Fitting a nanobody to acyl carrier protein

How can one protein grip a surface that is oily in one place and charged in the next? Our target, acyl carrier protein from Enterobacterales, poses that problem. The site is mostly loop, with aromatic rings to be covered, backbone groups seeking hydrogen bonds, and acidic and basic side chains that are costly to bury without a partner.

Target sequence: MVDKIEARIFELVAPYNGRSWLTFKKPILTGDSSLNHTMKMDEQEAMDLLDEIFTEFHLEHDALDFSTYFPGSKTQSKPLTINMLIESAKAGRWLY

Starting nanobody: EVQLVESGGGLVQPGGSLRLSCAASGVDVSNYGMGWFRQAPGKGREFVATHVIDGGGGRTNYADSVKGRFTISRDNAGNSVYLQMNSLRAEDTAVYYCLFFRLYNGRFRESDEYWGQGTQVTVSS

The predicted pose of the binder on its target:
Amino acid sequence: MVDKIEARIFELVAPYNGRSWLTFKKPILTGDSSLNHTMKMDEQEAMDLLDEIFTEFHLEHDALDFSTYFPGSKTQSKPLTINMLIESAKAGRWLY
Amino acid sequence: EVQLVESGGGLVQPGGSLRLSCAASGVDVSNYGMGWFRQAPGKGREFVATHVIDGGGGRTNYADSVKGRFTISRDNAGNSVYLQMNSLRAEDTAVYYCLFFRLYNGRFRESDEYWGQGTQVTVSS
């Protein structure tokens, strides 16, 4: 049986999986893939996707500290993985 | 509304040259990559060349099959990209499409790419 929440999260993420301008290829996404490091989404893309996911799965938008994953400076950022989104959606609240 | 207008295609003998042009309107291309793809009959669309602006200057990339023969250039003031094609071969026969794509950290999505209608290049003796 396919996990419906997992499948839906991947469906919502897929349009943001961009192609490299050098190779014209996309990464193959898994649960370990991250929005910020693997997919290299910019802040606006990530905000749009997170808003869509949090709205659909009824997660509290202010529970996620965006600057932890997308700091405005060149500081090191924590990966925001697809598994984190899946597990939080299953739990009905942001877990991280 | 974004519009791309391609020109410069035609019929040429092997060893000849053509210069393709593509002008964009309805978009500010300052943050866009520009490039050329081609499609021969019965084949998929093949990468030819790209030009992107990366902070301090332009960067280019070419398919191995055209390297040394084709040169991409950009006119930022005119929102245009060019492809100078020299030493043309029969294998270069294809419809050539220009492409503009908006970059996000070196990547672009399908929703942020714009394609021209194509211009035919035929290399035949």

Every structure here is computed, and every verdict on binding comes from a prediction about the interface, not a measurement. Numbering runs sequentially along each chain, without an antibody scheme.

At the start, the binder's framework and CDR2 meet target Trp21 and Phe24. Its CDR3 touches the same rings, runs along the loop around target Arg19, and reaches target Lys40, Asp42 and Glu45. Each variant carries swaps in the binder and is compared with the parent sequence, the best design so far.

1. Problem: Is the variant with Y104K and R107W, both in CDR3, predicted to improve on the parent sequence? Solution: No, it is a large step backward, with no reliable bound structure. Binder Tyr104 lay against target Asp42 and Glu45, while Arg107 hydrogen-bonded to the backbone of target Gly18. Lysine might seem suited to those acids, but tryptophan probably cannot replace a flexible arginine. Either swap could be responsible.

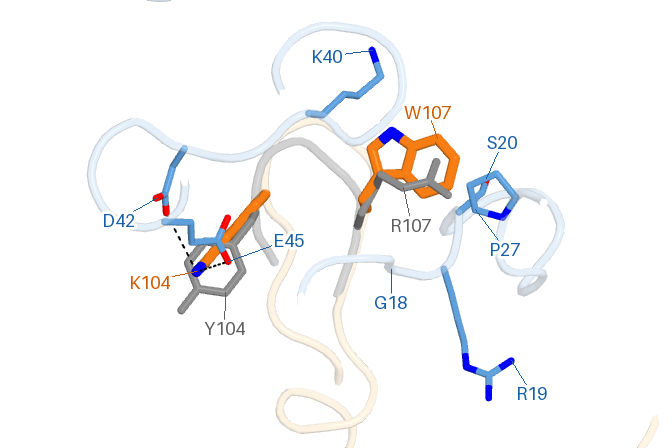
Y104K and R107W near target Gly18, Lys40, Asp42 and Glu45, with old side chains gray, new ones orange and target residues blue. In every panel, a dashed line is a polar contact in that particular model; the text goes by what most predictions agree on, which may be fewer bonds.

2. Problem: Would ordering F101Y, G106Q and F108T in CDR3 give us a better predicted binder? Solution: No, a far worse one, which cannot be placed with confidence. Binder Phe101 and Phe108 both touched target Trp21, and Gly106 paired backbone to backbone with it. Threonine removes a ring, and glutamine may hinder a turn that glycine allows, but the effects cannot be separated.

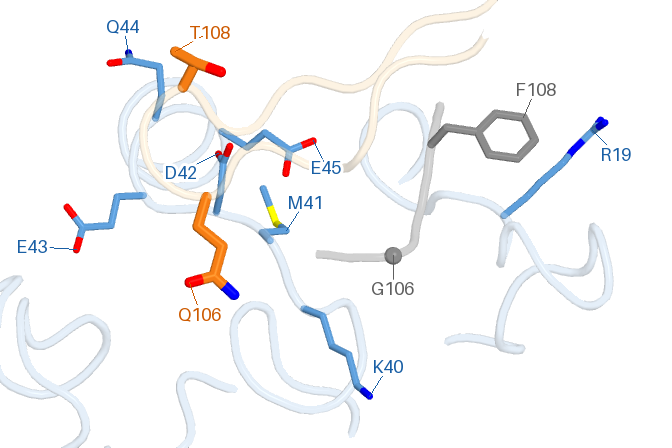
F108T and G106Q, laid onto the earlier design's pose, with target Arg19, Lys40 and Asp42.

3. Problem: After N105G and F108W in CDR3, does predicted binding go down? Solution: Yes, steeply, and no dependable pose remains. Binder Asn105 hydrogen-bonded to the backbone of target Lys40, and Phe108 sat against target Arg19, Trp21 and Phe24. Glycine may loosen the loop, or tryptophan may overfill that space.

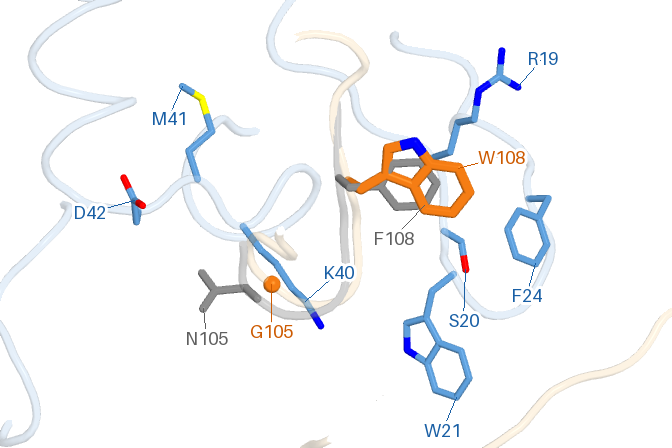
F108W and N105G with target Arg19, Trp21, Phe24 and Lys40.

4. Problem: Is the CDR3 variant Y104R, R107E, R109L a predicted gain, loss or neutral change? Solution: A loss. The new Arg104 forms a salt bridge with target Glu45 and bonds to the backbone of target Tyr16, and binder Glu110 picks up target Lys26. However, Leu109 cannot keep arginine's bridge to Glu45, and Glu107 loses the bond to target Gly18 and contact with target Lys40. The new pairings apparently do not repay the old.

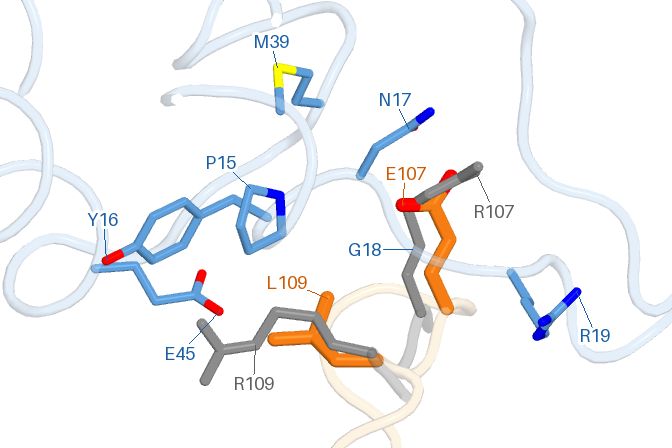
R107E and R109L with target Tyr16, Gly18, Arg19 and Glu45.

5. Problem: Is Y104W alone expected to improve on the parent sequence? Solution: No, it is a large step back, leaving the binding arrangement uncertain. Tyrosine at this CDR3 position rested on target Asp42 and Glu45. Tryptophan is bulkier and lacks the hydroxyl, so it may fit this acidic edge poorly; being aromatic is evidently not enough.

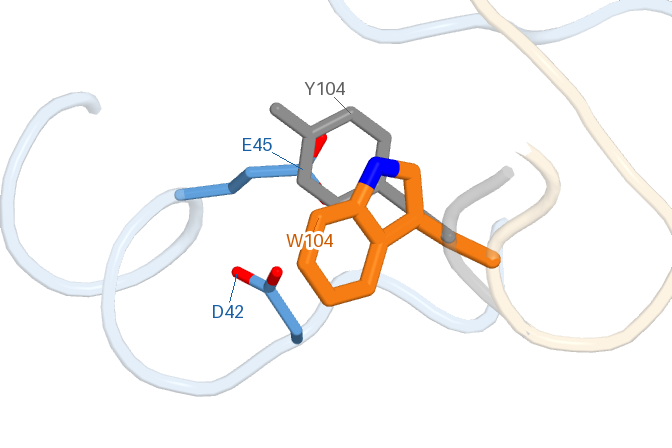
Y104W beside target Asp42 and Glu45.

6. Problem: Would L103Y, in CDR3, give us a better predicted binder? Solution: No, a much worse one, without a trustworthy pose. Binder Leu103 leaned on target Trp21. Stacking another ring there sounds attractive, but the space probably suits a smaller aliphatic side chain.

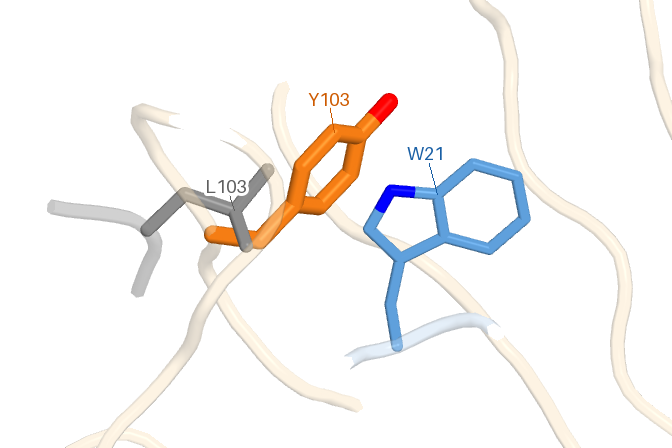
L103Y beside target Trp21.

7. Problem: Does predicted binding fall after R109D and E113Y in CDR3? Solution: Yes, sharply, and no convincing complex forms. Binder Arg109 rested on target Tyr16 and formed a salt bridge with target Glu45, whereas Glu113 only grazed target Arg19. Putting an acid opposite Glu45 is the likelier cause, although it is not tested alone.

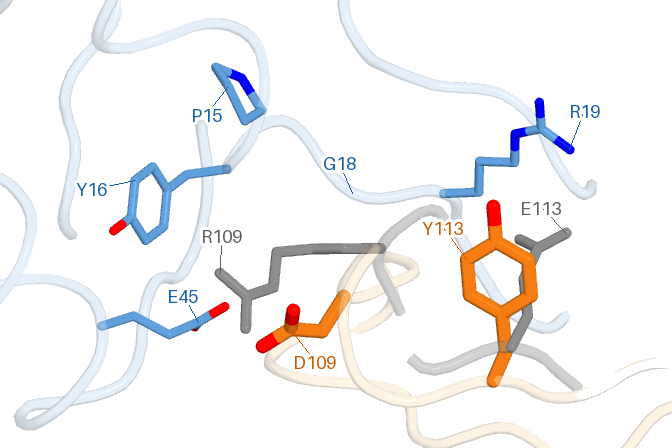
R109D and E113Y, laid onto the earlier design's pose, with target Tyr16, Arg19 and Glu45.

8. Problem: How should we label the prediction for T50V in CDR2 with F101W and F108R in CDR3: gain, loss or neutral? Solution: A large loss, with no secure placement. All the original residues touched target Trp21, and Thr50 and Phe108 also met target Phe24. The variant removes a hydroxyl, enlarges a ring and brings positive charge near target Arg19, any of which could disturb the fit.

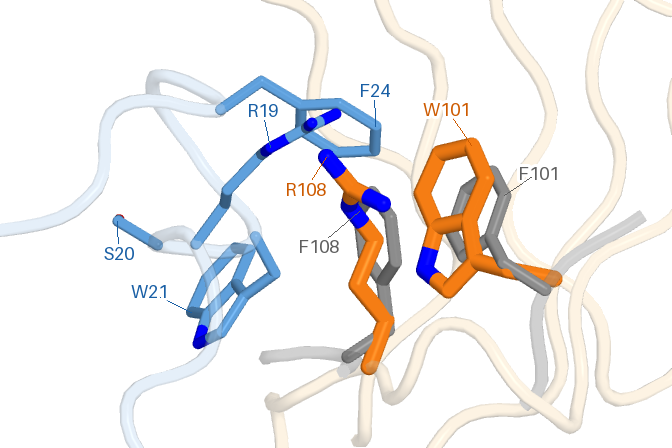
F108R and F101W with target Arg19, Trp21 and Phe24.

9. Problem: Is F101M, in CDR3, a predicted improvement on the parent sequence? Solution: Yes, an improvement, and it becomes the new parent sequence. Phenylalanine touched target Trp21; methionine reaches target Phe24 instead. Binder Asn105 gains contact with target Asp42 and Phe108 with target Ser20, while Asn61 loses its bond to target Leu22 and Leu103 eases off Trp21. A slimmer, flexible side chain plausibly lets the loop settle better.

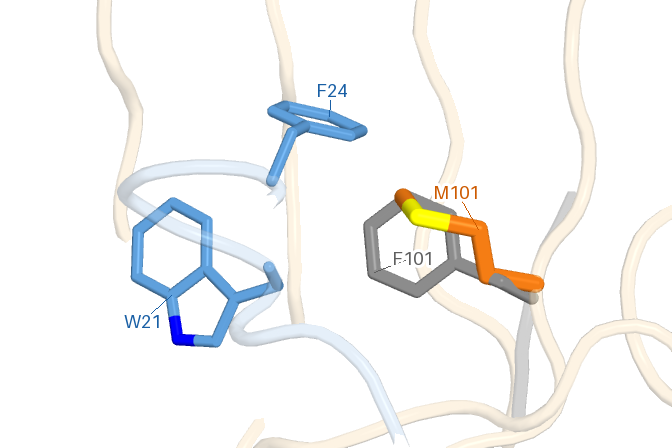
F101M with target Trp21 and Phe24.

10. Problem: Would ordering F108E give us a better binder, by prediction? Solution: No, a far worse one, whose pose is unresolved. This CDR3 phenylalanine covered target Arg19, Ser20, Trp21 and Phe24 while pairing with the Arg19 backbone. Glutamate could in principle attract the arginine, but the position appears to need a ring against the target's aromatics.

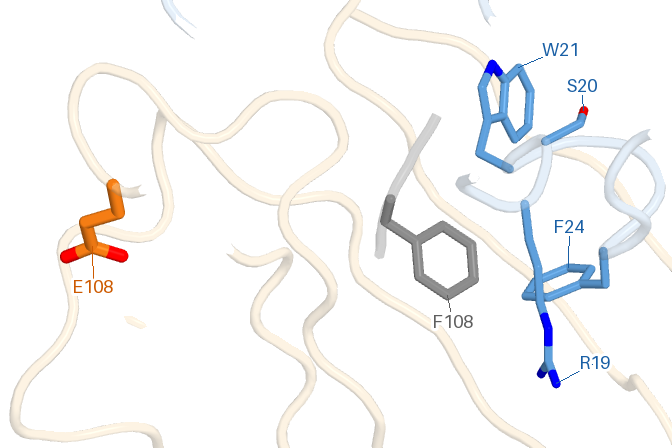
F108E, laid onto the earlier design's pose, with target Arg19, Ser20, Trp21 and Phe24.

11. Problem: After R59F in CDR2, with R107I and F108Y in CDR3, does predicted binding go down? Solution: Yes, a long way. Tyr108 keeps phenylalanine's contacts, but Phe59 only brushes target Trp21, where arginine rested. Ile107 trades target Met39 for Arg19 and carries no charge. Binder Met101 and Leu103 gain contact with Trp21, while Tyr104 and Asn105 let go of target Glu45 and Asp42. A weaker hold on the acidic edge may explain the drop.

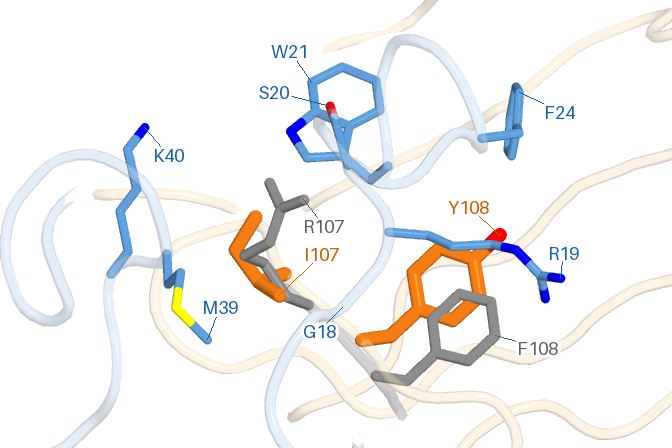
R107I and F108Y with target Arg19, Trp21, Met39 and Lys40.

12. Problem: Is F108Y with E110D, both in CDR3, a predicted gain, loss or neutral change? Solution: A gain, and both swaps are carried forward. Glu110 had no stable contact in the parent sequence, whereas the shorter Asp110 forms salt bridges with target Arg19 and Lys26. Tyr108 keeps the backbone bond to Arg19 and contact with target Phe24, though it eases off target Ser20 and Trp21. The charge pairing is an appealing explanation, but neither swap is isolated.

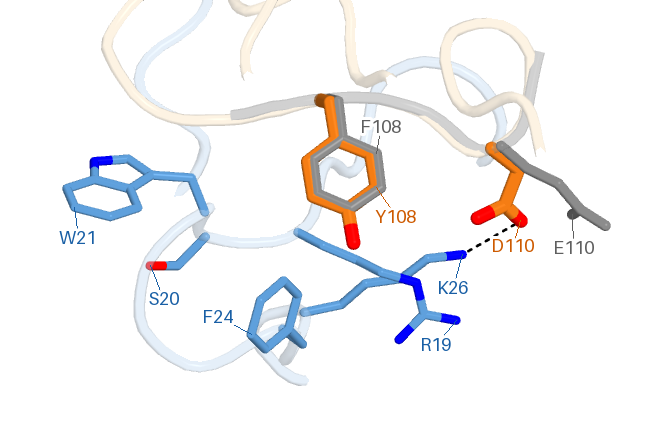
F108Y and E110D with target Arg19, Phe24 and Lys26.

13. Problem: Are T50S and R59Y in CDR2, with L103V in CDR3, predicted to improve on the parent sequence? Solution: No, they are a large step backward. Tyr59 touches target Trp21 as arginine did, and Val103 meets it more firmly than leucine. Ser50, however, loses target Phe24 and scarcely reaches Trp21. Among other shifts, binder Tyr104 leaves target Glu45. Thinner packing at position 50 is a possible cause.

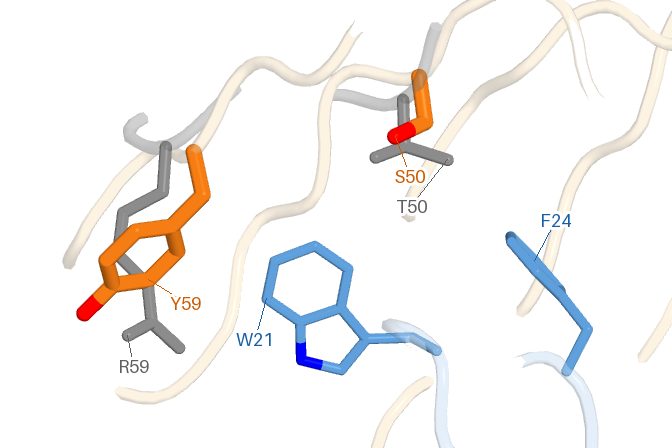
T50S and R59Y with target Trp21 and Phe24.

14. Problem: Would T50S by itself give us a better predicted binder? Solution: No, a far worse one. Again, threonine's contact with target Trp21 and Phe24 dwindles to a faint touch on Trp21. Serine lacks only a methyl group, so that methyl probably fills space beside the rings. This swap could account for the previous result on its own.

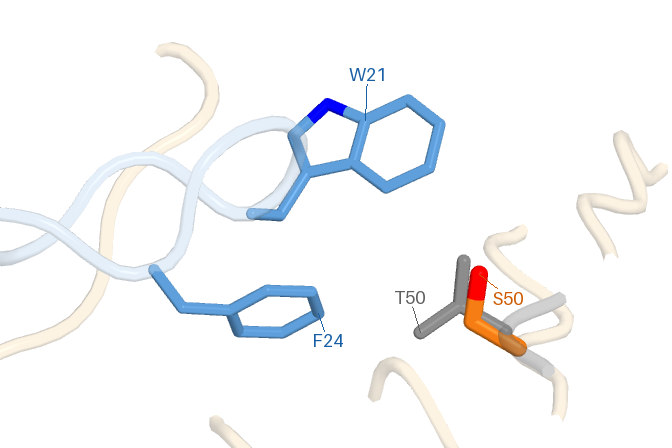
T50S with target Trp21 and Phe24.

15. Problem: Does predicted binding drop after M101D, R109V and D110W in CDR3? Solution: Yes, heavily, and no credible pose survives. In the parent sequence, Met101 lies on target Trp21, Arg109 pairs with target Glu45, and Asp110 with target Arg19 and Lys26. The variant puts charge at an oily contact and removes it from the salt bridges, so each swap is suspect.

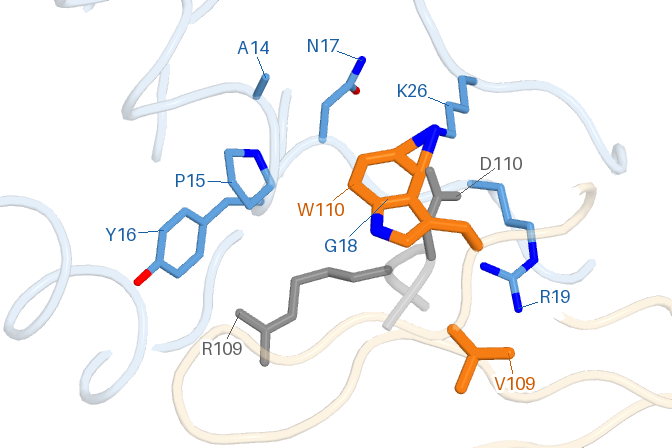
D110W and R109V with target Tyr16, Arg19 and Lys26.

16. Problem: What is the predicted label for R59Y in CDR2 with M101A and L103V in CDR3: gain, loss or neutral? Solution: A gain, and this becomes the parent sequence. Ala101 retains methionine's contact with target Trp21, Val103 firms up leucine's slight touch, and binder Leu99 joins them. Tyr59 only skims target Trp21 and Leu22, where arginine leaned on Trp21. Smaller side chains may let the target's ring nestle closer, though the credit is shared.

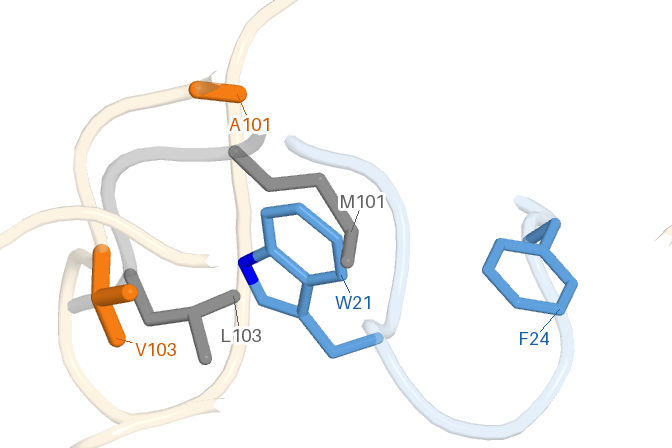
M101A and L103V with target Trp21 and Phe24.

17. Problem: Is Y59R, restoring the CDR2 arginine, predicted to be an improvement? Solution: No, a step backward, so tyrosine stays. Its light touch on target Trp21 and Leu22 gives way to no lasting contact. Farther off, binder Arg107 exchanges bonds to the backbone of target Tyr16 and Met39 for Gly18, and Tyr104 moves from target Glu45 to Asp42. Tyrosine helps in this setting, but its slight contacts do not explain why.

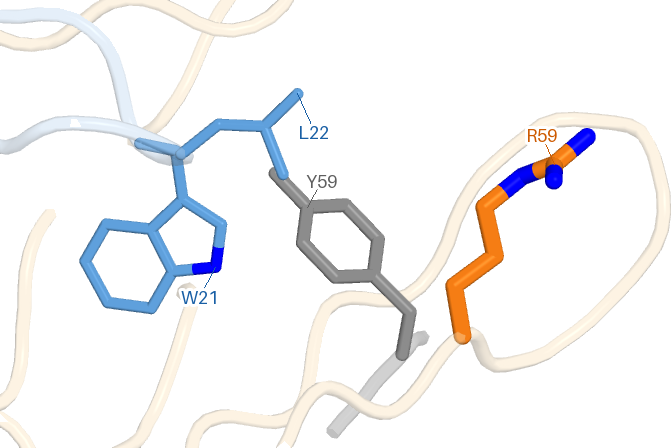
Y59R with target Trp21 and Leu22.

The best design overall is variant 16, carrying R59Y, F101A, L103V, F108Y and E110D relative to the start. It is predicted to bind far better than the starting nanobody, and its interface is modelled with confidence.

Final sequence: EVQLVESGGGLVQPGGSLRLSCAASGVDVSNYGMGWFRQAPGKGREFVATHVIDGGGGYTNYADSVKGRFTISRDNAGNSVYLQMNSLRAEDTAVYYCLFARVYNGRYRDSDEYWGQGTQVTVSS

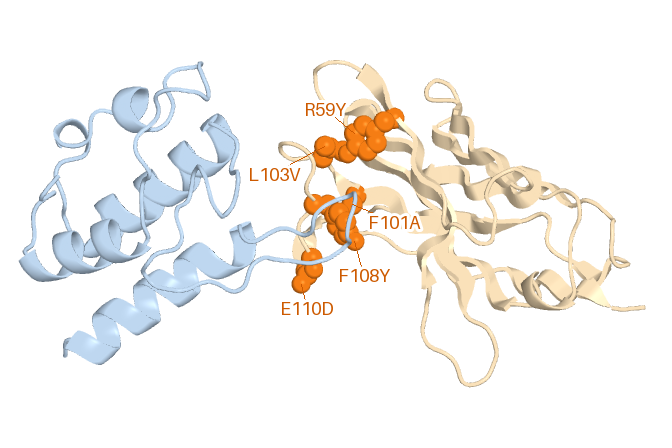
The whole final complex, with the target pale blue, the binder pale orange and side chains that differ from the start as orange spheres.

What, then, does this target want? The predictions favor a close, uncrowded fit around its Trp21 and Phe24. Binder Phe37 and Phe47 meet Phe24, Thr50 touches both rings, and Val52, Leu99, Ala101 and Val103 line Trp21. Compact nonpolar side chains suit 101 and 103, tyrosine is preferred to arginine at 59, and 108 does best with phenylalanine or tyrosine.

Around that core, the predictions favor matched polar groups. Binder Gly106 and Tyr108 pair with the target's loop backbone, and Asn105 bonds to the backbone of target Lys40. Tyr104, Arg107 and Arg109 gather at target Glu45, while Asp110 answers target Arg19 and Lys26. The predictions argue against serine at 50, tyrosine at 103, tryptophan at 104 and glutamate at 108. They also discourage replacing the arginines at 107 and 109, although that evidence comes only from combined swaps.